# Designing a minibinder against an Endozoicomonas DUF5329 protein

The target is a DUF5329 domain-containing protein from Endozoicomonas, possibly a single domain of it.

Target sequence: MKIFSLTFLLLINISVLNNAYAETPSSEIDHLIAYVARSNCDFIRNGSSHPSSEAVEHMQNKYKYFRKKIKTAEQFIEMSASKSTLSGKPYWIKCPDRKEVPSQAWLLEELSRYRQNK

Its binding site combines helix, strand and loop surfaces, and faces a helical minibinder of 93 residues.

Starting binder: MSNEEIATLLLIVIRFLIANYAPDDPLLHKLLSQAEAAHKNAGSPLFAKNLREPAEKVKKYLESRPEIKEKFGPLYDEMMTMTNSVLREVAKQ

Modelled complex:
């Protein structure tokens, strides 16, 4: 067998194995939940400020509730972490020494960062 | 939050309970009428006094009926958060 043909098969197999470990929507969602959990930020919903542990619980409960509709990390962000289902009011994140920002934008930025660093 | 926004949070909770949980509950309809009156009079110096009673009763309504929590899951948490925000805001006034 030619050395080139063996090297080509090995490169294909390595590429396939690396793609088999490519991030899934489930692993992206798990990352986002962990990112919130380890943050030192306040999470603002309907005018109330919540610590990150309560934000994680809220996001996880909405994830379960909307499970059949959530197929992507973007859908998870939109449906579980971006706004009140009842009031439509956007959720906000207030981290120490930083301006308050929409929760959706903050999580989409982290999702982008995670995908680039995979 | 403005007084109009504060009253709107409570109205949304009460209307959700009427539409999705107990359409014929006279207590909910009484609370709705009280919250609507406070909303129409959002400029009144009595706004906080007038909204506090229905907000306290909505909170008690939610807490005393564990089946609402089971049925609505995270939407129950939203209703409690919204109601508690109303109570906190009227207490500031």
């Amino acid at each position: 067998m030619k050395i080139f043909s063996l090297t080509f098969l090995l490169l294909i197999n390595i590429s396939v194995l690396n793609n088999a470990y490519a991030e899934t929507p489930s692993s992206e969602i798990d990352h986002l939940i962990a990112y919130v959990a380890r943050s030192n930020c306040d999470f603002i919903r309907n005018g109330s400020s919540h610590p990150s542990s309560e934000a994680v619980e809220h996001m996880q409960n909405k994830y379960k509730y909307f499970r059949k509709k959530i197929k992507t990390a973007e859908q998870f962000i939109e449906m579980s972490a971006s706004k009140s289902t009842l009031s439509g009011k956007p959720y906000w994140i207030k981290c120490p020494d930083r301006k308050e920002v929409p929760s959706q934008a903050w999580l989409l930025e982290e999702l982008s960062r995670y995908r680039q660093n995979k | 939050m403005s007084n109009e926004e504060i009253a709107t949070l409570l109205l949304i909770v009460i209307r959700f309970l009427i539409a999705n949980y107990a359409p014929d509950d006279p207590l909910l309809h009484k609370l709705l009428s009280q919250a609507e009156a406070a909303h129409k009079n959002a400029g009144s110096p009595l706004f906080a006094k007038n909204l506090r009673e229905p907000a306290e009763k909505v909170k008690k309504y939610l807490e005393s009926r564990p089946e609402i929590k089971e049925k609505f899951g995270p939407l129950y948490d939203e209703m409690m958060t919204m109601t508690n925000s109303v109570l906190r805001e009227v207490a500031k006034q």

The target offers His58, Asn61, Lys62 and Tyr65 on its helical surface, a polar stretch from Arg45 to His50, and a loop from Lys83 to Tyr91 carrying hydrophobic Leu86. The binder meets them with helices 1 and 5.

All structures and outcomes here express a computational model's view of the interface, and none was measured. Each variant makes replacements in the parent sequence, meaning the best binder so far, and is compared with it.

## Helix 5 and the polar center

What follows from combining F72A in helix 4 with T81D and S85T in helix 5?

Result: The modelled interface improves, and all three replacements enter the parent sequence. Binder Thr81 only grazed the target, whereas Asp81 forms a salt bridge with target Arg45 and hydrogen bonds with His50 and, through backbone, Ser48. Binder positions 72 and 85 keep their contacts, so the new carboxylate is the likeliest cause, though it is not tested alone.

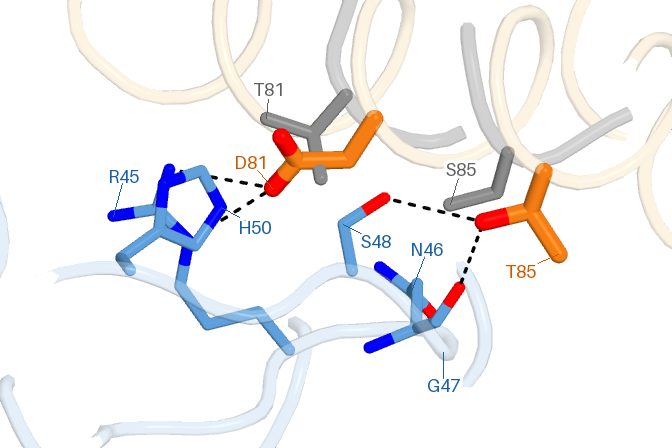
T81D and S85T near target Arg45, Asn46, Ser48 and His50, with old side chains gray, new ones orange and target residues blue. Dashes in these pictures mark polar contacts in a single prediction; the text follows the consensus of the predictions, so the two can differ.

How does E78L, in helix 5, affect the complex?

Result: Computed binding drops sharply, and the binder cannot be placed reliably. Its Glu78 formed a salt bridge with target Lys62 and hydrogen bonds with target Ser84, Tyr91 and the backbone of Thr85 and Leu86. A leucine side chain can supply none of these, which probably explains the loss.

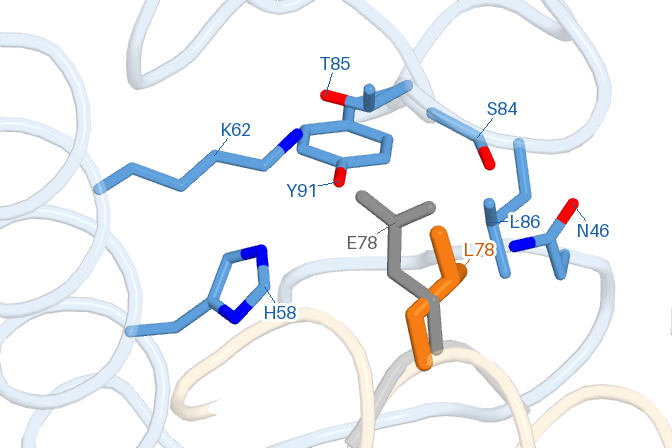
E78L laid onto the parent's pose, near target Lys62, Ser84 and Tyr91.

What does M82F do, one helical turn along?

Result: The calculation disfavors it. Like methionine, phenylalanine rests against target Asn46 and Leu86, and it adds Ser87. However, binder Glu78 loses its hydrogen bond to the target's Leu86 backbone, and binder Asp81 its bond to target Ser48. The rigid ring may push these polar neighbors out of position.

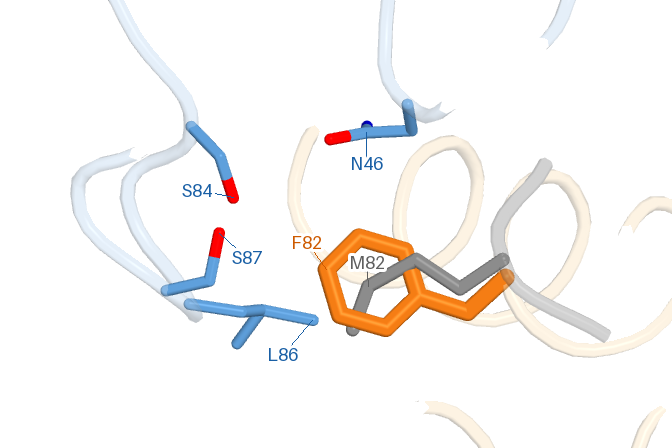
M82F beside target Asn46, Leu86 and Ser87.

What happens when E78D shortens the side chain and keeps its charge?

Result: The replacement is predicted to destabilize the complex. Aspartate retains the hydrogen bonds to the target loop but loses the salt bridge to target Lys62 and the packing against target Thr85. Binder Asp77 gains contact with target His58. Glutamate's extra carbon seems necessary to reach loop and lysine together.

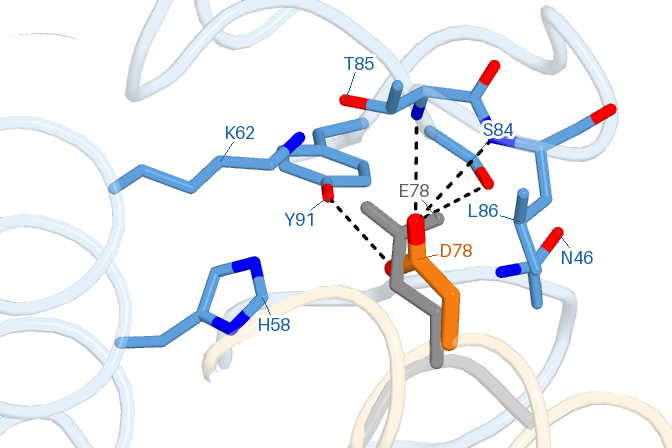
E78D among target Lys62, Ser84, Thr85 and Tyr91.

How does the binder fare with K71V in helix 4 and L75R in helix 5?

Result: The modelled interface deteriorates badly. Binder Leu75 nestled against target Tyr65, Thr85 and Leu86. Arginine hydrogen bonds to that tyrosine but stays packed only against the leucine, while binder position 71 loses a faint contact. Putting a charge into a largely nonpolar patch is the more plausible of the two causes.

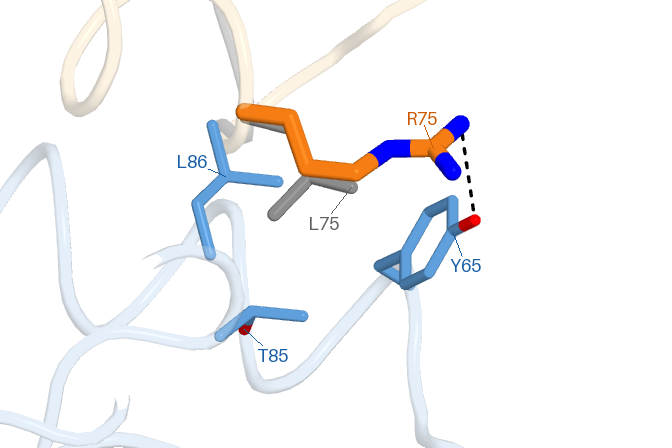
L75R beside target Tyr65, Thr85 and Leu86.

What is the effect of two tryptophans, E78W and D81W?

Result: The pair is strongly disfavored by the calculation, which finds no dependable pose. The acids that paired with target Lys62 and Arg45 are both gone, and bulky rings probably fit their polar surroundings poorly.

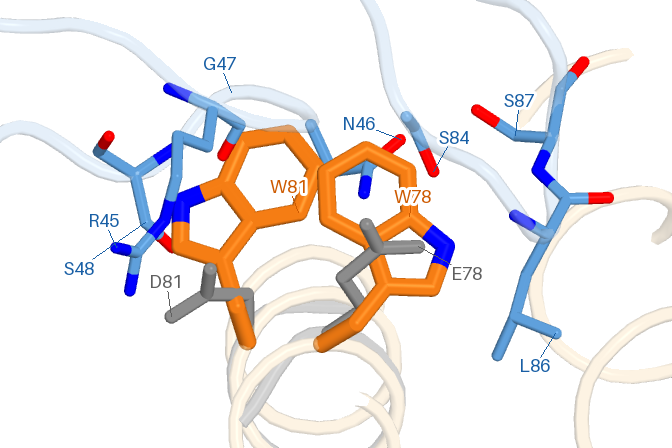
E78W and D81W overlaid on the parent's pose, near target Arg45, Ser48, Ser84 and Leu86.

What if D81W comes with E78S and R88T, all in helix 5?

Result: Computed binding falls steeply, again without a trustworthy pose. Serine is polar but presumably too short to replace glutamate's network. The variant also removes binder Asp81 and Arg88, which bonded to the backbone of target Gly47, so the loss cannot be assigned to one replacement.

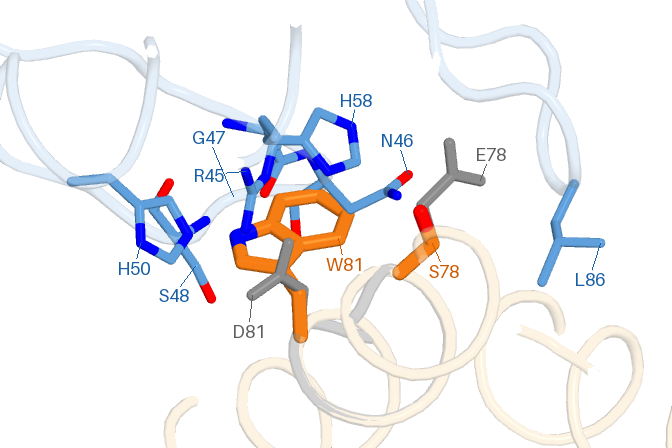
E78S and D81W laid onto the parent's pose, near target Arg45, His50, His58 and Leu86.

## Around the target's Leu86 and Tyr65

What does F16L, in helix 1, change?

Result: Computed binding holds about level, and the parent sequence stays. Either side chain lies against target Leu86, although binder Ile12 loses contact with target Ser87. An aromatic ring appears unnecessary here.

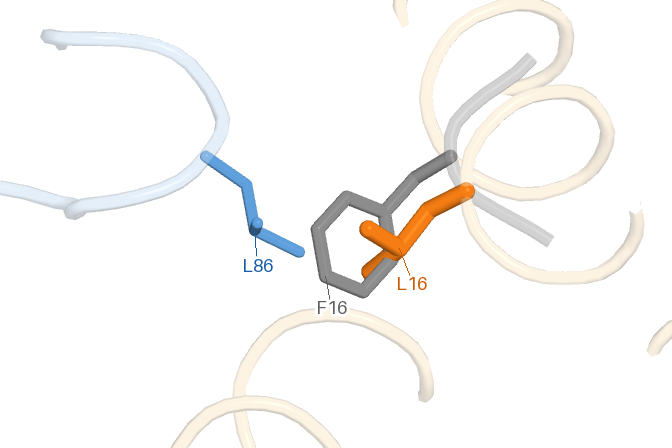
F16L next to target Leu86.

How do three smaller side chains in helix 5, L75A, D77S and R88N, perform?

Result: The modelled interface deteriorates. Alanine leaves target Tyr65 and Thr85 and only brushes Leu86, against which binder Glu78 also stops packing. Asparagine loses arginine's bond to target Gly47, and binder position 77 remains marginal. Thinner packing and the missing hydrogen bond could both contribute.

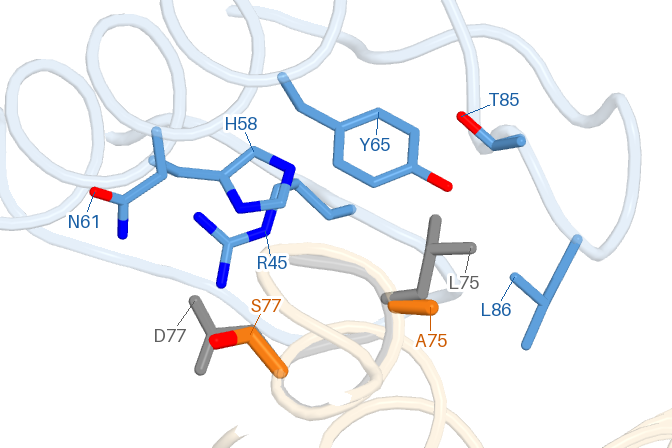
L75A and D77S near target Arg45, His58, Tyr65 and Leu86.

What comes of pairing L75F with T85Q?

Result: The calculation has no clear preference, so neither is carried forward. Phenylalanine covers the same three target residues as leucine, suggesting room for a larger hydrophobic group. Glutamine gives up hydrogen bonds to target Asn46 and Ser48, and some contacts elsewhere lapse. The contacts do not explain why these losses cost so little.

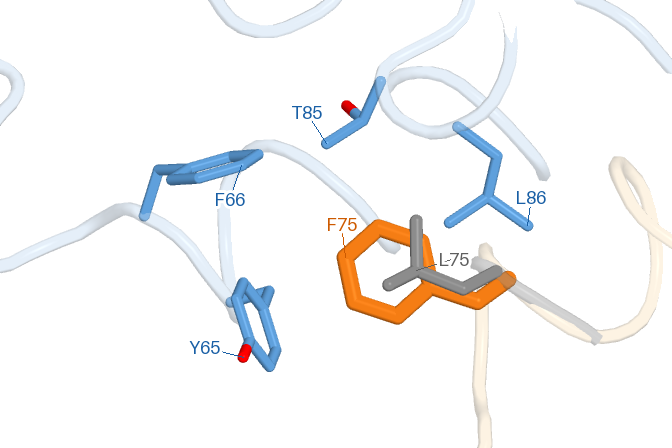
L75F among target Tyr65, Phe66, Thr85 and Leu86.

How does the complex respond to L9M in helix 1, together with L75K and T85S?

Result: The combination is predicted to destabilize it greatly. Lysine keeps contact with target Leu86 but loses Tyr65 and Thr85, again suggesting that this patch suits a charge poorly. Other causes are possible: serine fails to hold the hydrogen bonds to target Asn46 and Ser48, and binder position 9 shifts from target Lys89 to Asn46.

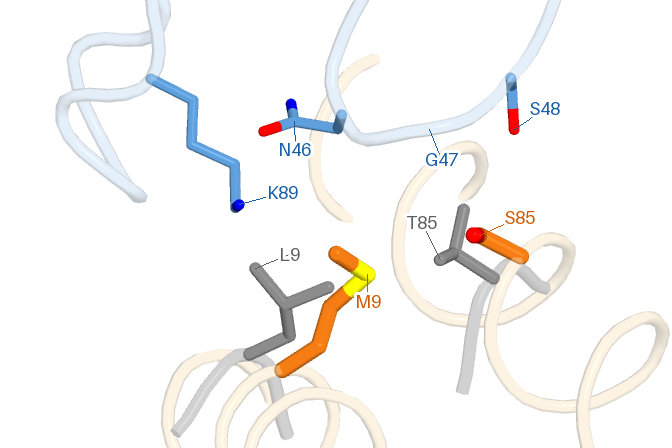
T85S and L9M near target Asn46, Ser48 and Lys89.

What happens with I12W in helix 1 plus P74T and D81H in helix 5?

Result: The calculation heavily disfavors them and leaves the binder's placement uncertain. Binder Ile12 sat against target Leu86 and Ser87, and binder Pro74 against target Asn61, Lys62 and Tyr65. Reshaping either contact, or removing the acid opposite target Arg45, could be responsible.

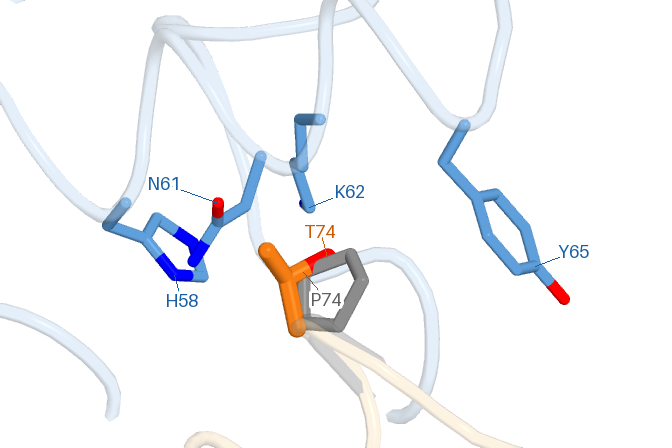
P74T overlaid on the parent's pose, near target Asn61, Lys62 and Tyr65.

What do L75M, E78Y and D81H do together?

Result: Computed binding goes far down, with no convincing arrangement of the complex. Methionine preserves hydrophobic character, so the likelier explanation is removal of the two carboxylates that engaged target Lys62 and Arg45.

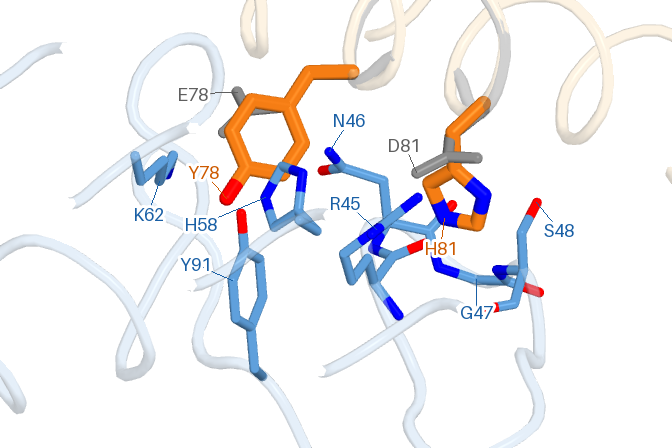
E78Y and D81H laid onto the parent's pose, near target Arg45, Ser48, Lys62 and Tyr91.

## The flanking helices and the target's Arg45 to His50 stretch

How does a variant with L9I, A72E and M82F compare?

Result: The modelled interface deteriorates severely. Isoleucine loses contact with target Lys89, while the new glutamate only skims target Tyr65. As with M82F alone, binder Glu78 and Asp81 lose hydrogen bonds to target Leu86 and Ser48, although the aspartate gains one to target Asn46. The larger decline suggests an added cost from L9I, A72E or both.

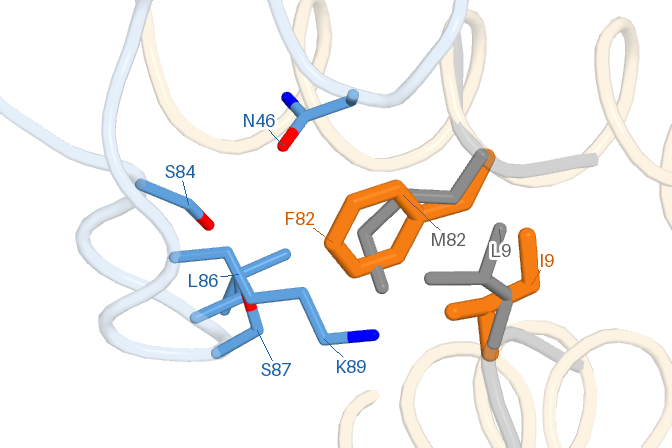
M82F and L9I near target Asn46, Leu86, Ser87 and Lys89.

What follows from exchanging positive side chains in helix 4 with K71R?

Result: Predicted stability is essentially unchanged, and the parent sequence is retained. Lysine scarcely reached target Tyr65 and arginine makes no lasting contact, as expected for a peripheral position.

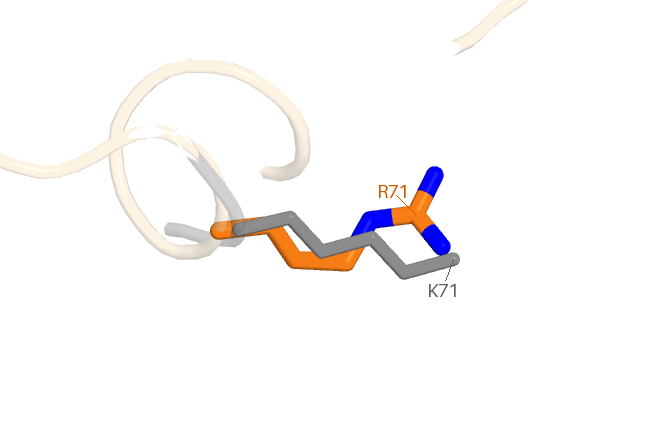
K71R, with no target residue close enough to be drawn.

What does the polar replacement L9Q do in helix 1?

Result: Computed binding goes up, and Gln9 joins the parent sequence. Leucine leaned on target Lys89, whereas glutamine only lightly meets Lys89 and Asn46. These contacts do not explain the gain, though an amide may suit this polar edge better.

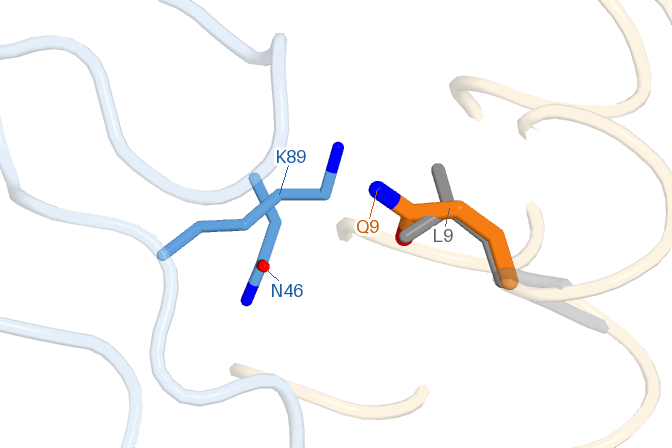
L9Q near target Asn46 and Lys89.

How do I12H and D81W affect this new parent sequence?

Result: They are predicted to destabilize the complex substantially. Histidine keeps contact with target Ser87 but loses Leu86. Tryptophan lies against target His50 and His58, forfeiting aspartate's salt bridge and hydrogen bonds. Binder Asp77 and Glu78 also lose hydrogen bonds, so the new packing appears a poor trade.

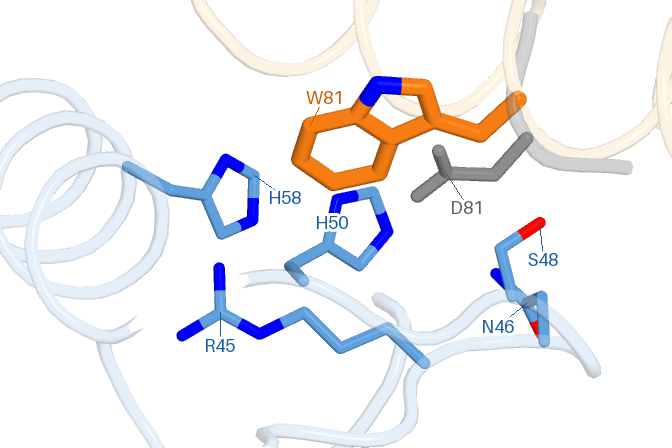
D81W among target Arg45, Ser48, His50 and His58.

What happens when helix 1 takes Q9Y and F16T?

Result: The calculation favors the pair, and both enter the parent sequence. Tyrosine settles against target Asn46 and Lys89 and hydrogen bonds to the asparagine, while threonine largely withdraws from target Leu86. A ring offering both surface and a polar group plausibly outweighs that loss, but neither replacement is tested separately.

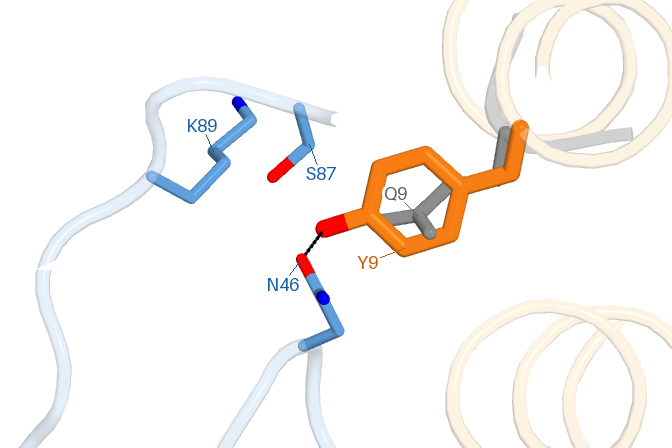
Q9Y beside target Asn46, Ser87 and Lys89.

What is the effect of restoring two starting residues with A72F and D81T?

Result: Computed binding goes down. Binder position 72 only grazes target Tyr65 either way, but threonine loses aspartate's bonds to target Arg45, Ser48 and His50. Binder Asp77 takes up a salt bridge with that arginine, apparently without making up the difference.

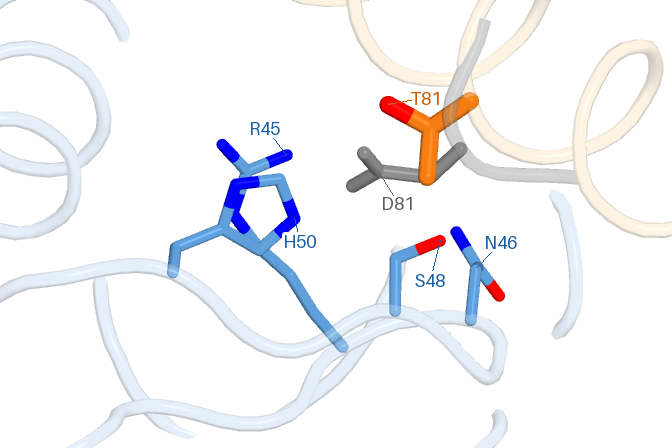
D81T near target Arg45, Ser48 and His50.

## The whole interface

The best design carries L9Y, F16T, F72A, T81D and S85T. The calculation strongly favors it over the start and predicts its interface with confidence.

Final binder: MSNEEIATYLLIVIRTLIANYAPDDPLLHKLLSQAEAAHKNAGSPLFAKNLREPAEKVKKYLESRPEIKEKAGPLYDEMMDMTNTVLREVAKQ

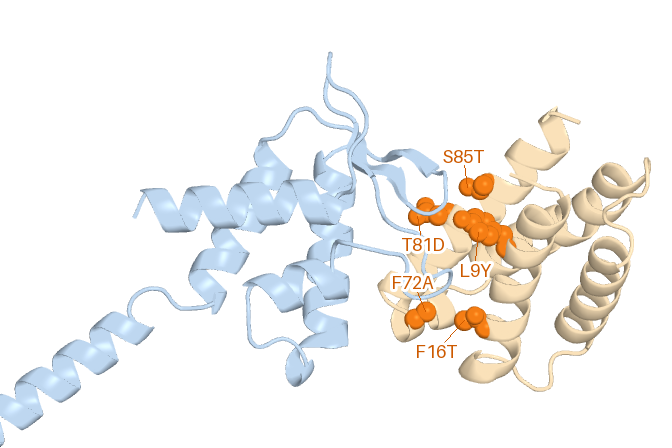
The final complex, with the target pale blue, the binder pale orange and side chains that differ from the start as orange spheres.

The predictions favor two acids on binder helix 5. Glu78 links the target's Lys62 to its loop, a span that aspartate does not cover, and Asp81 engages target Arg45, Ser48 and His50. Farther along, binder Thr85 and Arg88 supply hydrogen bonds to the target's Asn46 to Ser48 segment.

Around target Leu86, the predictions favor nonpolar side chains on the binder: Ile12, flexible Met82, and leucine or perhaps phenylalanine at 75, with Pro74 against the target helix. At the edge, binder Tyr9, accompanied by Thr16, suits target Asn46 and Lys89.

They disfavor replacing Glu78 or putting phenylalanine at binder position 82. On the evidence of combined replacements, they also argue against rings at 81 or 12, and against a positive charge or a very small side chain at 75.